Scientist: The target is a Bacillus NTP pyrophosphohydrolase MazG-like domain-containing protein.

Target sequence: MKIQDMEQWVLDTCEREKWELNPATDMNKLIEELGEVSREIRRFHEGRQRPDEDDNLDKKEIIKEIGSEIGDVLFPLIKIANFYGLSLQDCFQIHKEKMEERYKVNPKNE

Starting antibody Fv, each chain numbered sequentially: VH: QVQLVESGGGVVQPGRSLRLSCAASGFTFSNYTMHWVRQAPGKGLEWVAVITRYGTEISYIESVKGRFTISRDNSKNTLYLQMNSLRVEDTAVYYCALTRFNTEEPRYNWGQGTLVTVSS VL: DVVMTQSPLSLAVTLGQPASISCRSTQSVLNSEGNTYLNWFQQRPGQSPRRLIYKASNRDSGVPDRFSGSESGTDFTLKISRVEAEDVGLYYCMQDVKWPPTFGQGTKVEIK

Computed backbone of the complex, before any changes:
């Protein structure tokens, strides 16, 4: 699945479900989901294990939860970008051009 | 000026097929969810099918599932309805319609309609 | 499916007098954010439908001030404050919060 296909699915899903684009509401949701990603990362590294479970199996399940929460972050992020007429590709291209200009003017190594 | 022009209607016998087209102009077609809505003679409006902006979500009323296929070609600004195994009760004026969700002023515009008559 | 029920199905109104059309849904027409997805359409004789009202109470572009919509729970009302000759036709409520979108049966408005 390409990023463009993912964006198209998100926007089509919003059309079907009548989920409106609202940057303030979508930003609140984004912050909420970022907190969930942080919580799952902490679970993975802090190693809370049940006595009766395989350590590798438990970590595999936590990695799936991290993936789920990252997906939950992408959803409102796509909505916010689309409200302003931007794709994720547009957003990354803007960032990439900024970084390329920065490397030309202010080379790293000081 | 949004323009929606349906074509492909006509008189056919039960069991036959027709393909309706809706040519769109005056707006960015890929920003709109597209619908087919029909109206039997002397009757009310009945929604038939919908296809989202990018075609990833499609739905039909139960009475046409398996017989009708909605599709769109965003490069040609055209909406289609393939109607197979037509029945007398499919006789109606078929309208294409567009909706735009997710703006402060949502849109709902209709074409002029094309008549489909299914009779023996 | 969400069933939309209109009343009356036929309405004869004296020119210049108010008219009121009711619509009731069997289910909520609120999206997950609490916004109402209820529309009113007008179909003049021999013409395709035209939207009058969206989100229960907002007039569409170019719709005269004499048209207004209101809601109370799952009950919706279209009002015409002073009926004019050009208001003759069919009026439909429609929900588009859930697929399939569904219409009321229609209300025929005529001048008596």
């Amino acid at each position: 699945m390409k990023i463009q296909d993912m964006e198209q699915w998100v926007l089509d899903t919003c059309e079907r479900e009548k989920w409106e684009l609202n940057p303030a509401t979508d930003m609140n949701k984004l912050i909420e989901e970022l907190g969930e990603v942080s919580r799952e990362i902490r679970r993975f590294h802090e190693g809370r294990q049940r006595p009766d479970e395989d350590d590798n199996l438990d970590k595999k399940e936590i990695i799936k939860e991290i993936g789920s929460e990252i997906g939950d972050v992408l959803f409102p992020l796509i909505k916010i970008a689309n409200f302003y007429g931007l794709s994720l590709q547009d957003c990354f291209q803007i960032h990439k051009e900024k970084m390329e200009e920065r490397y030309k003017v202010n080379p790293k190594n000081e | 000026q949004v323009q929606l022009v349906e074509s492909g209607g006509g008189v056919v016998q039960p069991g036959r097929s027709l393909r309706l087209s809706c040519a769109a102009s005056g707006f960015t077609f890929s920003n709109y969810t597209m619908h087919w809505v029909r109206q039997a003679p002397g009757k009310g409006l009945e929604w038939v099918a919908v296809i989202t902006r990018y075609g990833t979500e499609i739905s039909y009323i139960e009475s046409v599932k398996g017989r009708f296929t909605i599709s769109r070609d965003n490069s040609k600004n055209t909406l289609y309805l393939q109607m197979n195994s037509l029945r007398v009760e499919d006789t109606a004026v078929y309208y294409c319609a567009l909706t735009r969700f997710n703006t402060e002023e949502p849109r709902y515009n209709w074409g002029q309609g094309t008549l489909v008559t299914v009779s023996s | 499916d969400v069933v939309m029920t209109q009343s009356p199905l036929s309405l004869a109104v004296t020119l210049g007098q108010p008219a009121s059309i009711s619509c009731r849904s069997t289910q909520s027409v609120l999206n997950s954010e609490g916004n109402t997805y209820l529309n009113w359409f007008q179909q003049r004789p021999g013409q395709s439908p035209r939207r009058l009202i969206y989100k229960a109470s907002n007039r569409d572009s170019g719709v005269p001030d004499r048209f207004s919509g209101s809601e109370s729970g799952t009950d919706f009302t279209l009002k015409i404050s002073r009926v004019e000759a050009e208001d003759v036709g069919l009026y439909y409520c429609m929900q588009d919060v859930k697929w399939p979108p569904t219409f009321g049966q229609g209300t025929k408005v005529e001048i008596k």

All structures and binding effects discussed here are computed predictions, not measurements.

What comes of phenylalanine in place of heavy-chain Tyr54, with asparagine in place of heavy-chain Thr99?

Colleague: Predicted affinity increases, and this becomes the reference, the design to beat. Like tyrosine, Phe54 rests against target Gln8, Leu11 and Asp12 and hydrogen-bonds to Asp12 through its backbone, so the hydroxyl seems dispensable. Asn99 grazes target Lys18, whereas threonine had no lasting contact. These small differences don't clearly explain the gain.

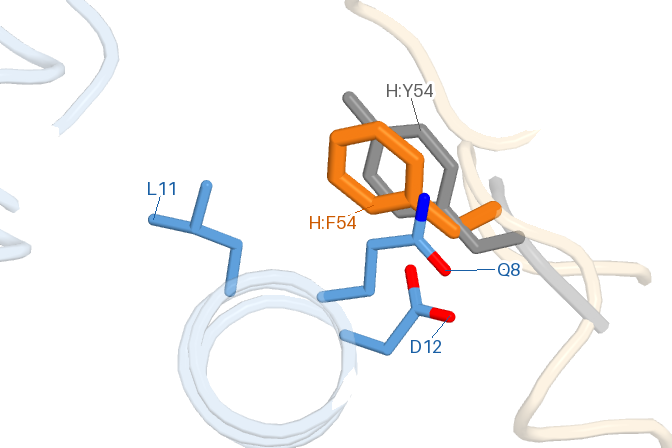
Phenylalanine in place of heavy-chain Tyr54 beside target Gln8, Leu11 and Asp12, with the old side chain gray, the new one orange and target residues blue. In every panel, a dashed line is a polar contact in that particular model; the text follows the consensus of the predictions, so the two can differ.

Scientist: And lysine in place of heavy-chain Arg53, with tryptophan in place of light-chain Asp96?

Colleague: That scores far below the reference, which stays. Arg53 lies against target Leu11 and Glu15 and hydrogen-bonds to Asn82, while Asp96 forms a salt bridge with target Lys18. The variant cannot be placed reliably, so lost charge pairing and tryptophan's bulk are only possible causes.

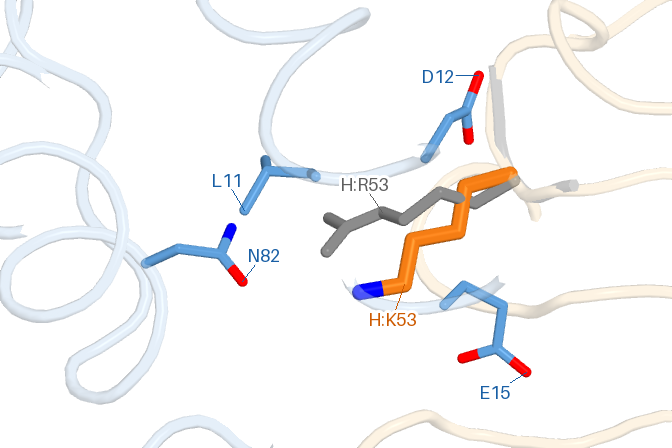
Lysine in place of heavy-chain Arg53, with target Leu11, Asp12, Glu15 and Asn82.

Scientist: What about tyrosine in place of light-chain Glu33 and aspartate in place of light-chain Trp99?

Colleague: The pair is expected to hurt badly and is dropped. Glu33 hydrogen-bonds to the backbone of target Glu20 despite their like charges, and Trp99 leans on target Arg16. Losing that broad aromatic surface may matter, but the new pose is too uncertain to tell.

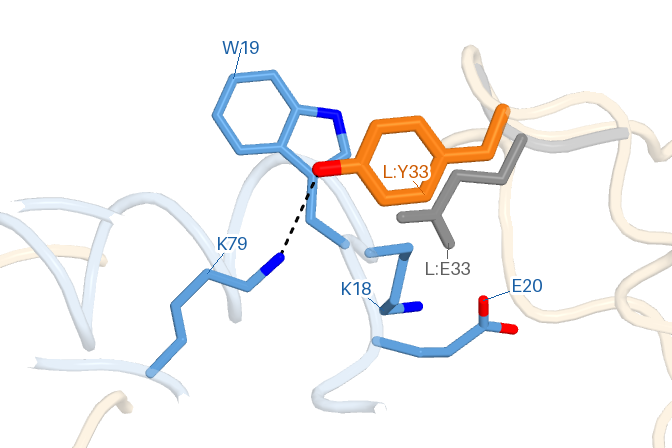
Tyrosine in place of light-chain Glu33, near target Lys18, Trp19 and Glu20.

Scientist: Isoleucine in place of heavy-chain Phe101, and threonine in place of light-chain Ser32?

Colleague: This scores above the reference and replaces it. Ile101 keeps phenylalanine's packing against target Glu15 and Lys18, reaches Glu20, and adds a hydrogen bond from its backbone to Glu15. Thr32 trades serine's hydrogen bond to target Trp19 for packing. Heavy-chain Asn102 loses its contacts with the target's Trp19 to Leu21 stretch, apparently an affordable cost.

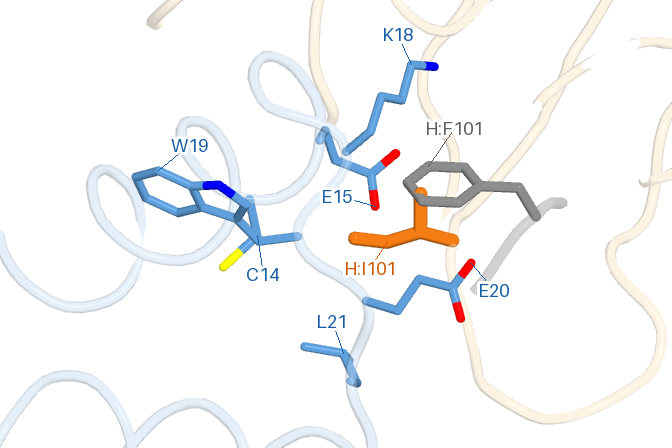
Isoleucine in place of heavy-chain Phe101, among target residues including Glu15, Lys18 and Glu20.

Scientist: How does leucine in place of heavy-chain Thr52 fare with tyrosine in place of light-chain Glu33?

Colleague: Predicted affinity decreases, so neither is kept. Leu52 extends its packing to target Arg16 but cannot make threonine's hydrogen bond to target Asp12, and heavy-chain Gly55 loses its backbone bond there too. Tyr33 removes a repulsive charge and settles against target Trp19 and Glu20. The lost bonds around Asp12 plausibly outweigh the added packing.

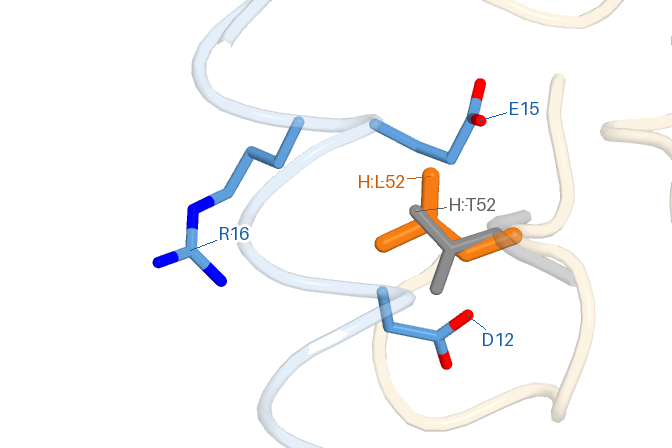
Leucine in place of heavy-chain Thr52, with target Asp12, Glu15 and Arg16.

Scientist: And phenylalanine in place of heavy-chain Glu57, with serine back in place of light-chain Thr32?

Colleague: Together they are predicted to improve binding, and both carry forward. Phe57 gives up glutamate's salt bridge to target Arg16 but still lies against it, as aromatic rings often do with arginine. Ser32 regains its hydrogen bond to target Trp19. Light-chain Trp99 also shifts, bonding to the backbone of target Arg16 and touching Lys18. Neither substitution can be credited alone.

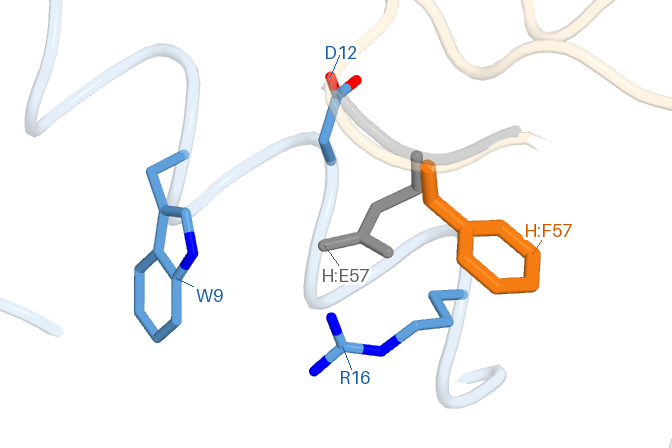
Phenylalanine in place of heavy-chain Glu57, with target Trp9, Asp12 and Arg16.

Scientist: What of phenylalanine in place of light-chain Asn31 and tyrosine in place of light-chain Asn35?

Colleague: Predicted affinity decreases sharply, and the reference stands. Asn31 hydrogen-bonds to the backbone of target Lys18, and Asn35 to target Glu20. No dependable pose emerges, but large rings may fit poorly where small amides meet this loop.

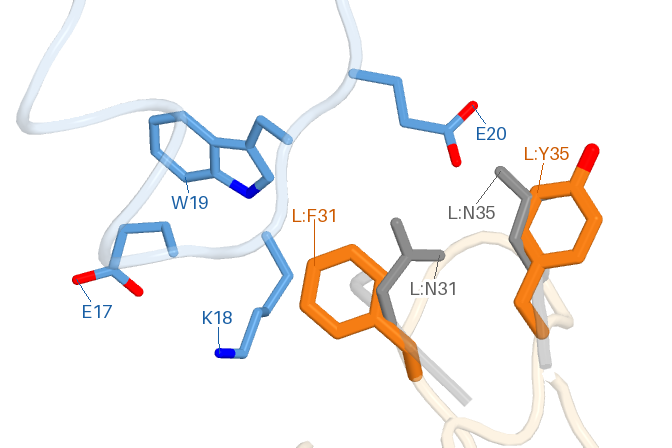
Phenylalanine and tyrosine in place of light-chain Asn31 and Asn35, with target Glu17, Lys18, Trp19 and Glu20.

Scientist: Arginine in place of light-chain Asn31, with glutamate in place of light-chain Trp99?

Colleague: This round scores far below the reference and is discarded. Both original side chains hydrogen-bond to the target's backbone, Asn31 at Lys18 and Trp99 at Arg16. Flexible, charged replacements may fail to reproduce that geometry, though their own contacts cannot be established.

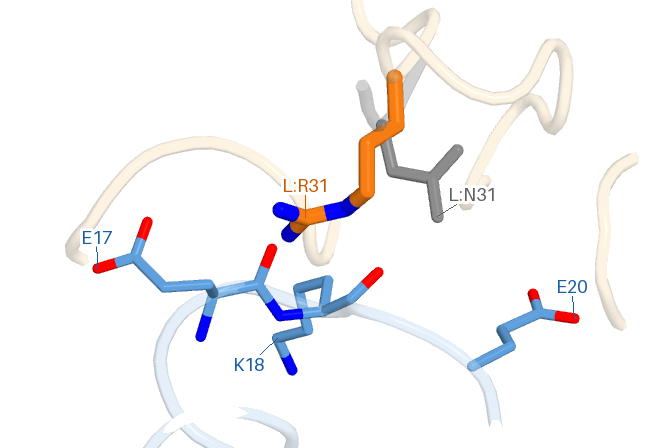
Arginine in place of light-chain Asn31, overlaid on the reference pose beside target Glu17, Lys18 and Glu20.

Scientist: Suppose serine goes in place of both light-chain Asn35 and light-chain Asp96?

Colleague: That is predicted to impair binding, so the reference holds. Ser35 only brushes target Glu20, probably being too short for asparagine's hydrogen bond. Ser96 keeps the backbone bond to target Lys18 but offers it no opposite charge. Heavy-chain Arg53 also loses its packing against target Glu15.

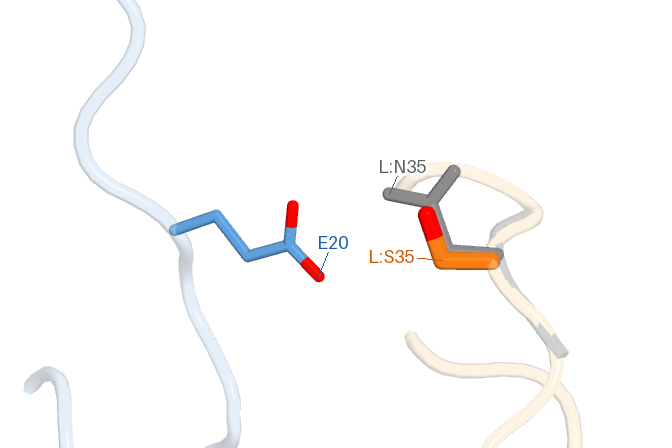
Serine in place of light-chain Asn35, beside target Glu20.

Scientist: Isoleucine in place of heavy-chain Thr33, and asparagine in place of light-chain Asp96?

Colleague: They are expected to hurt greatly, and neither stays. Ile33 puts hydrocarbon against target Glu15 where threonine supplied a hydrogen bond, and heavy-chain Arg53 again slips off that glutamate. Asn96 retains the backbone bond to target Lys18 but is neutral. Either charged target residue may be left less well partnered.

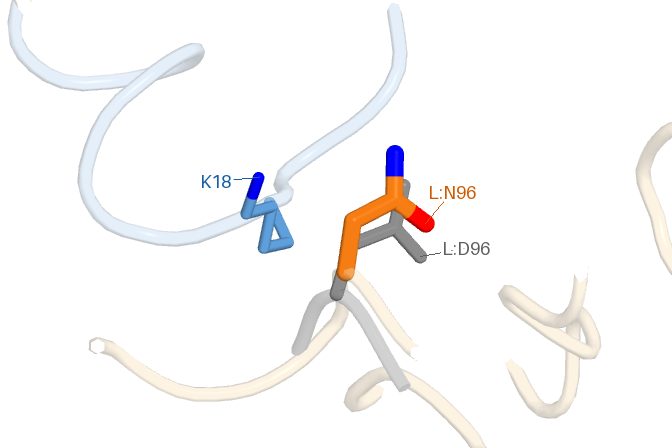
Asparagine in place of light-chain Asp96, beside target Lys18.

Scientist: What happens with leucine in place of light-chain Ser32 and glycine in place of light-chain Tyr37?

Colleague: Predicted affinity decreases steeply, leaving the reference unchanged. Ser32 hydrogen-bonds to target Trp19, while Tyr37 lies across target Lys18 and Glu20 and bonds to the latter. Neither replacement has a hydroxyl, and glycine could leave a gap, although there is no trustworthy pose to confirm it.

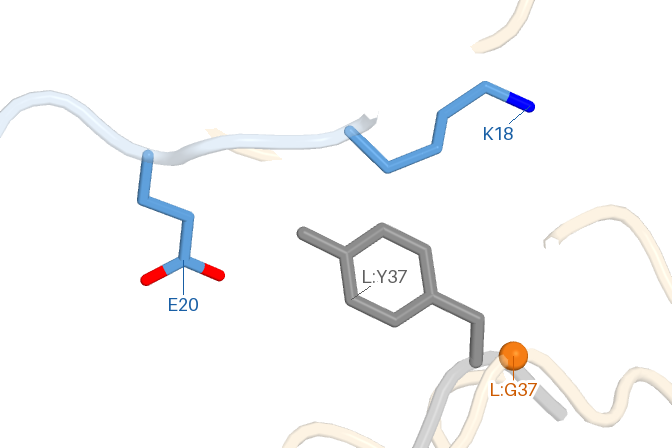
Glycine in place of light-chain Tyr37, with target Lys18 and Glu20.

Scientist: And serine in place of heavy-chain Arg53, with aspartate in place of light-chain Asn35?

Colleague: The pair scores far below the reference and is set aside. Ser53 gains hydrogen bonds to target Glu15 but loses arginine's link to Asn82. Asp35 turns a hydrogen bond with target Glu20 into a meeting of negative charges. That repulsion may explain why light-chain Glu33 and Tyr37 also lose contacts there.

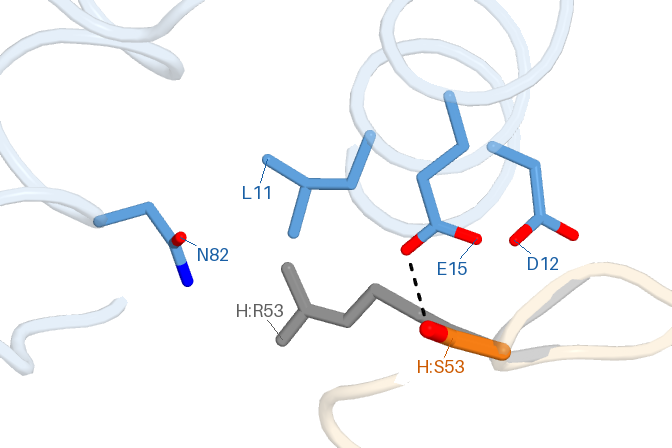
Serine in place of heavy-chain Arg53, with target Leu11, Asp12, Glu15 and Asn82.

Scientist: Histidine in place of heavy-chain Arg53, with leucine in place of light-chain Val97?

Colleague: This is predicted to impair binding severely, so it isn't kept. His53 preserves the contacts with target Asp12 and Glu15 but misses Asn82. Leu97 sits against target Lys18, which valine only grazed. Although heavy-chain Asn102 gains contacts, hydrogen bonds vanish between heavy-chain Thr33 and target Glu15, and between light-chain Ser32 and target Trp19. The losses seem to dominate.

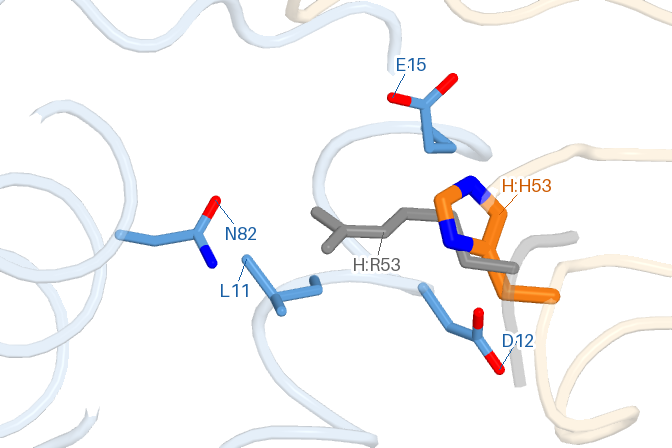
Histidine in place of heavy-chain Arg53, with target Leu11, Asp12, Glu15 and Asn82.

Scientist: How about leucine in place of heavy-chain Thr56 and lysine in place of heavy-chain Ile101?

Colleague: They are expected to help, giving a new reference. Leu56 surrenders threonine's side-chain hydrogen bond to target Asp12, keeps the backbone one, and spreads onto target Gln8 and Trp9. Ile101 has no persistent contact by this stage, whereas Lys101 forms a salt bridge with target Glu15. Either the packing or the charge pairing could contribute.

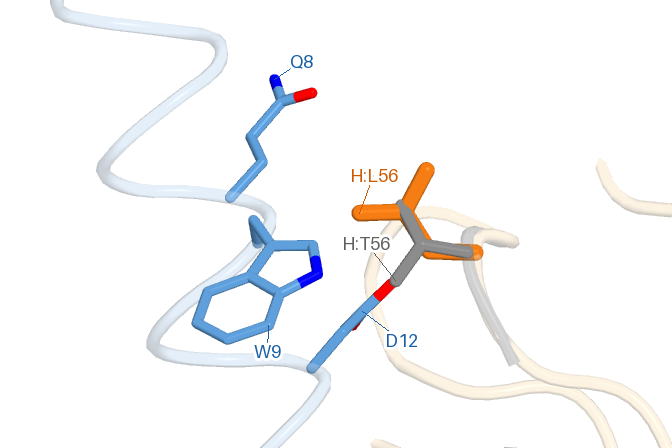
Leucine in place of heavy-chain Thr56, with target Gln8, Trp9 and Asp12.

Scientist: Which design is best overall?

Colleague: That one, which scores far above the start, with moderate confidence in its modelled interface. It carries heavy-chain Phe54, Leu56, Phe57, Asn99 and Lys101, with the original light chain.

Its sequence: VH: QVQLVESGGGVVQPGRSLRLSCAASGFTFSNYTMHWVRQAPGKGLEWVAVITRFGLFISYIESVKGRFTISRDNSKNTLYLQMNSLRVEDTAVYYCALNRKNTEEPRYNWGQGTLVTVSS VL: DVVMTQSPLSLAVTLGQPASISCRSTQSVLNSEGNTYLNWFQQRPGQSPRRLIYKASNRDSGVPDRFSGSESGTDFTLKISRVEAEDVGLYYCMQDVKWPPTFGQGTKVEIK

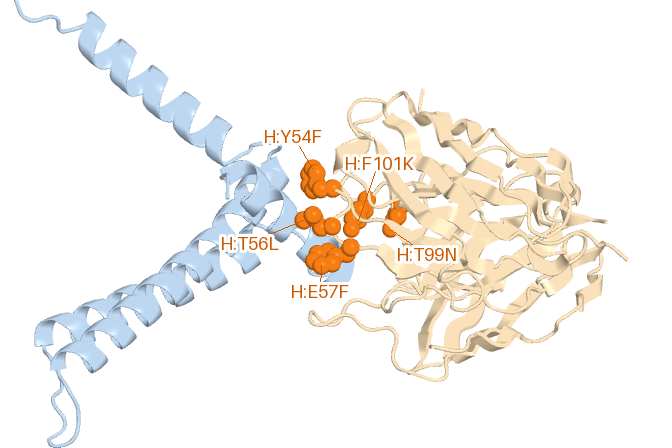
The final complex, with the target pale blue, the binder pale orange and side chains differing from the start as orange spheres.

Scientist: What does this target want from a binder?

Colleague: Along the target's Gln8 to Arg16 helix, the predictions favor hydrophobic side chains at heavy-chain 54, 56 and 57. They also favor polar heavy-chain partners: Thr52 for target Asp12, Thr33 and Lys101 for target Glu15, and the long Arg53 for target Asn82.

On the light chain, they favor keeping Asn31, Asn35 and Tyr37 as hydrogen-bond partners for the target's Lys18 to Glu20 loop, and Trp99 against target Arg16. Light-chain Asp96 and Lys55 supply opposite charges for target Lys18 and Glu20.

They disfavor hydrocarbon at heavy-chain 33 or 52, replacing heavy-chain Arg53, removing the light chain's contacting rings, and adding negative charge beside target Glu20. Because every round pairs two substitutions, each single-position preference remains an inference.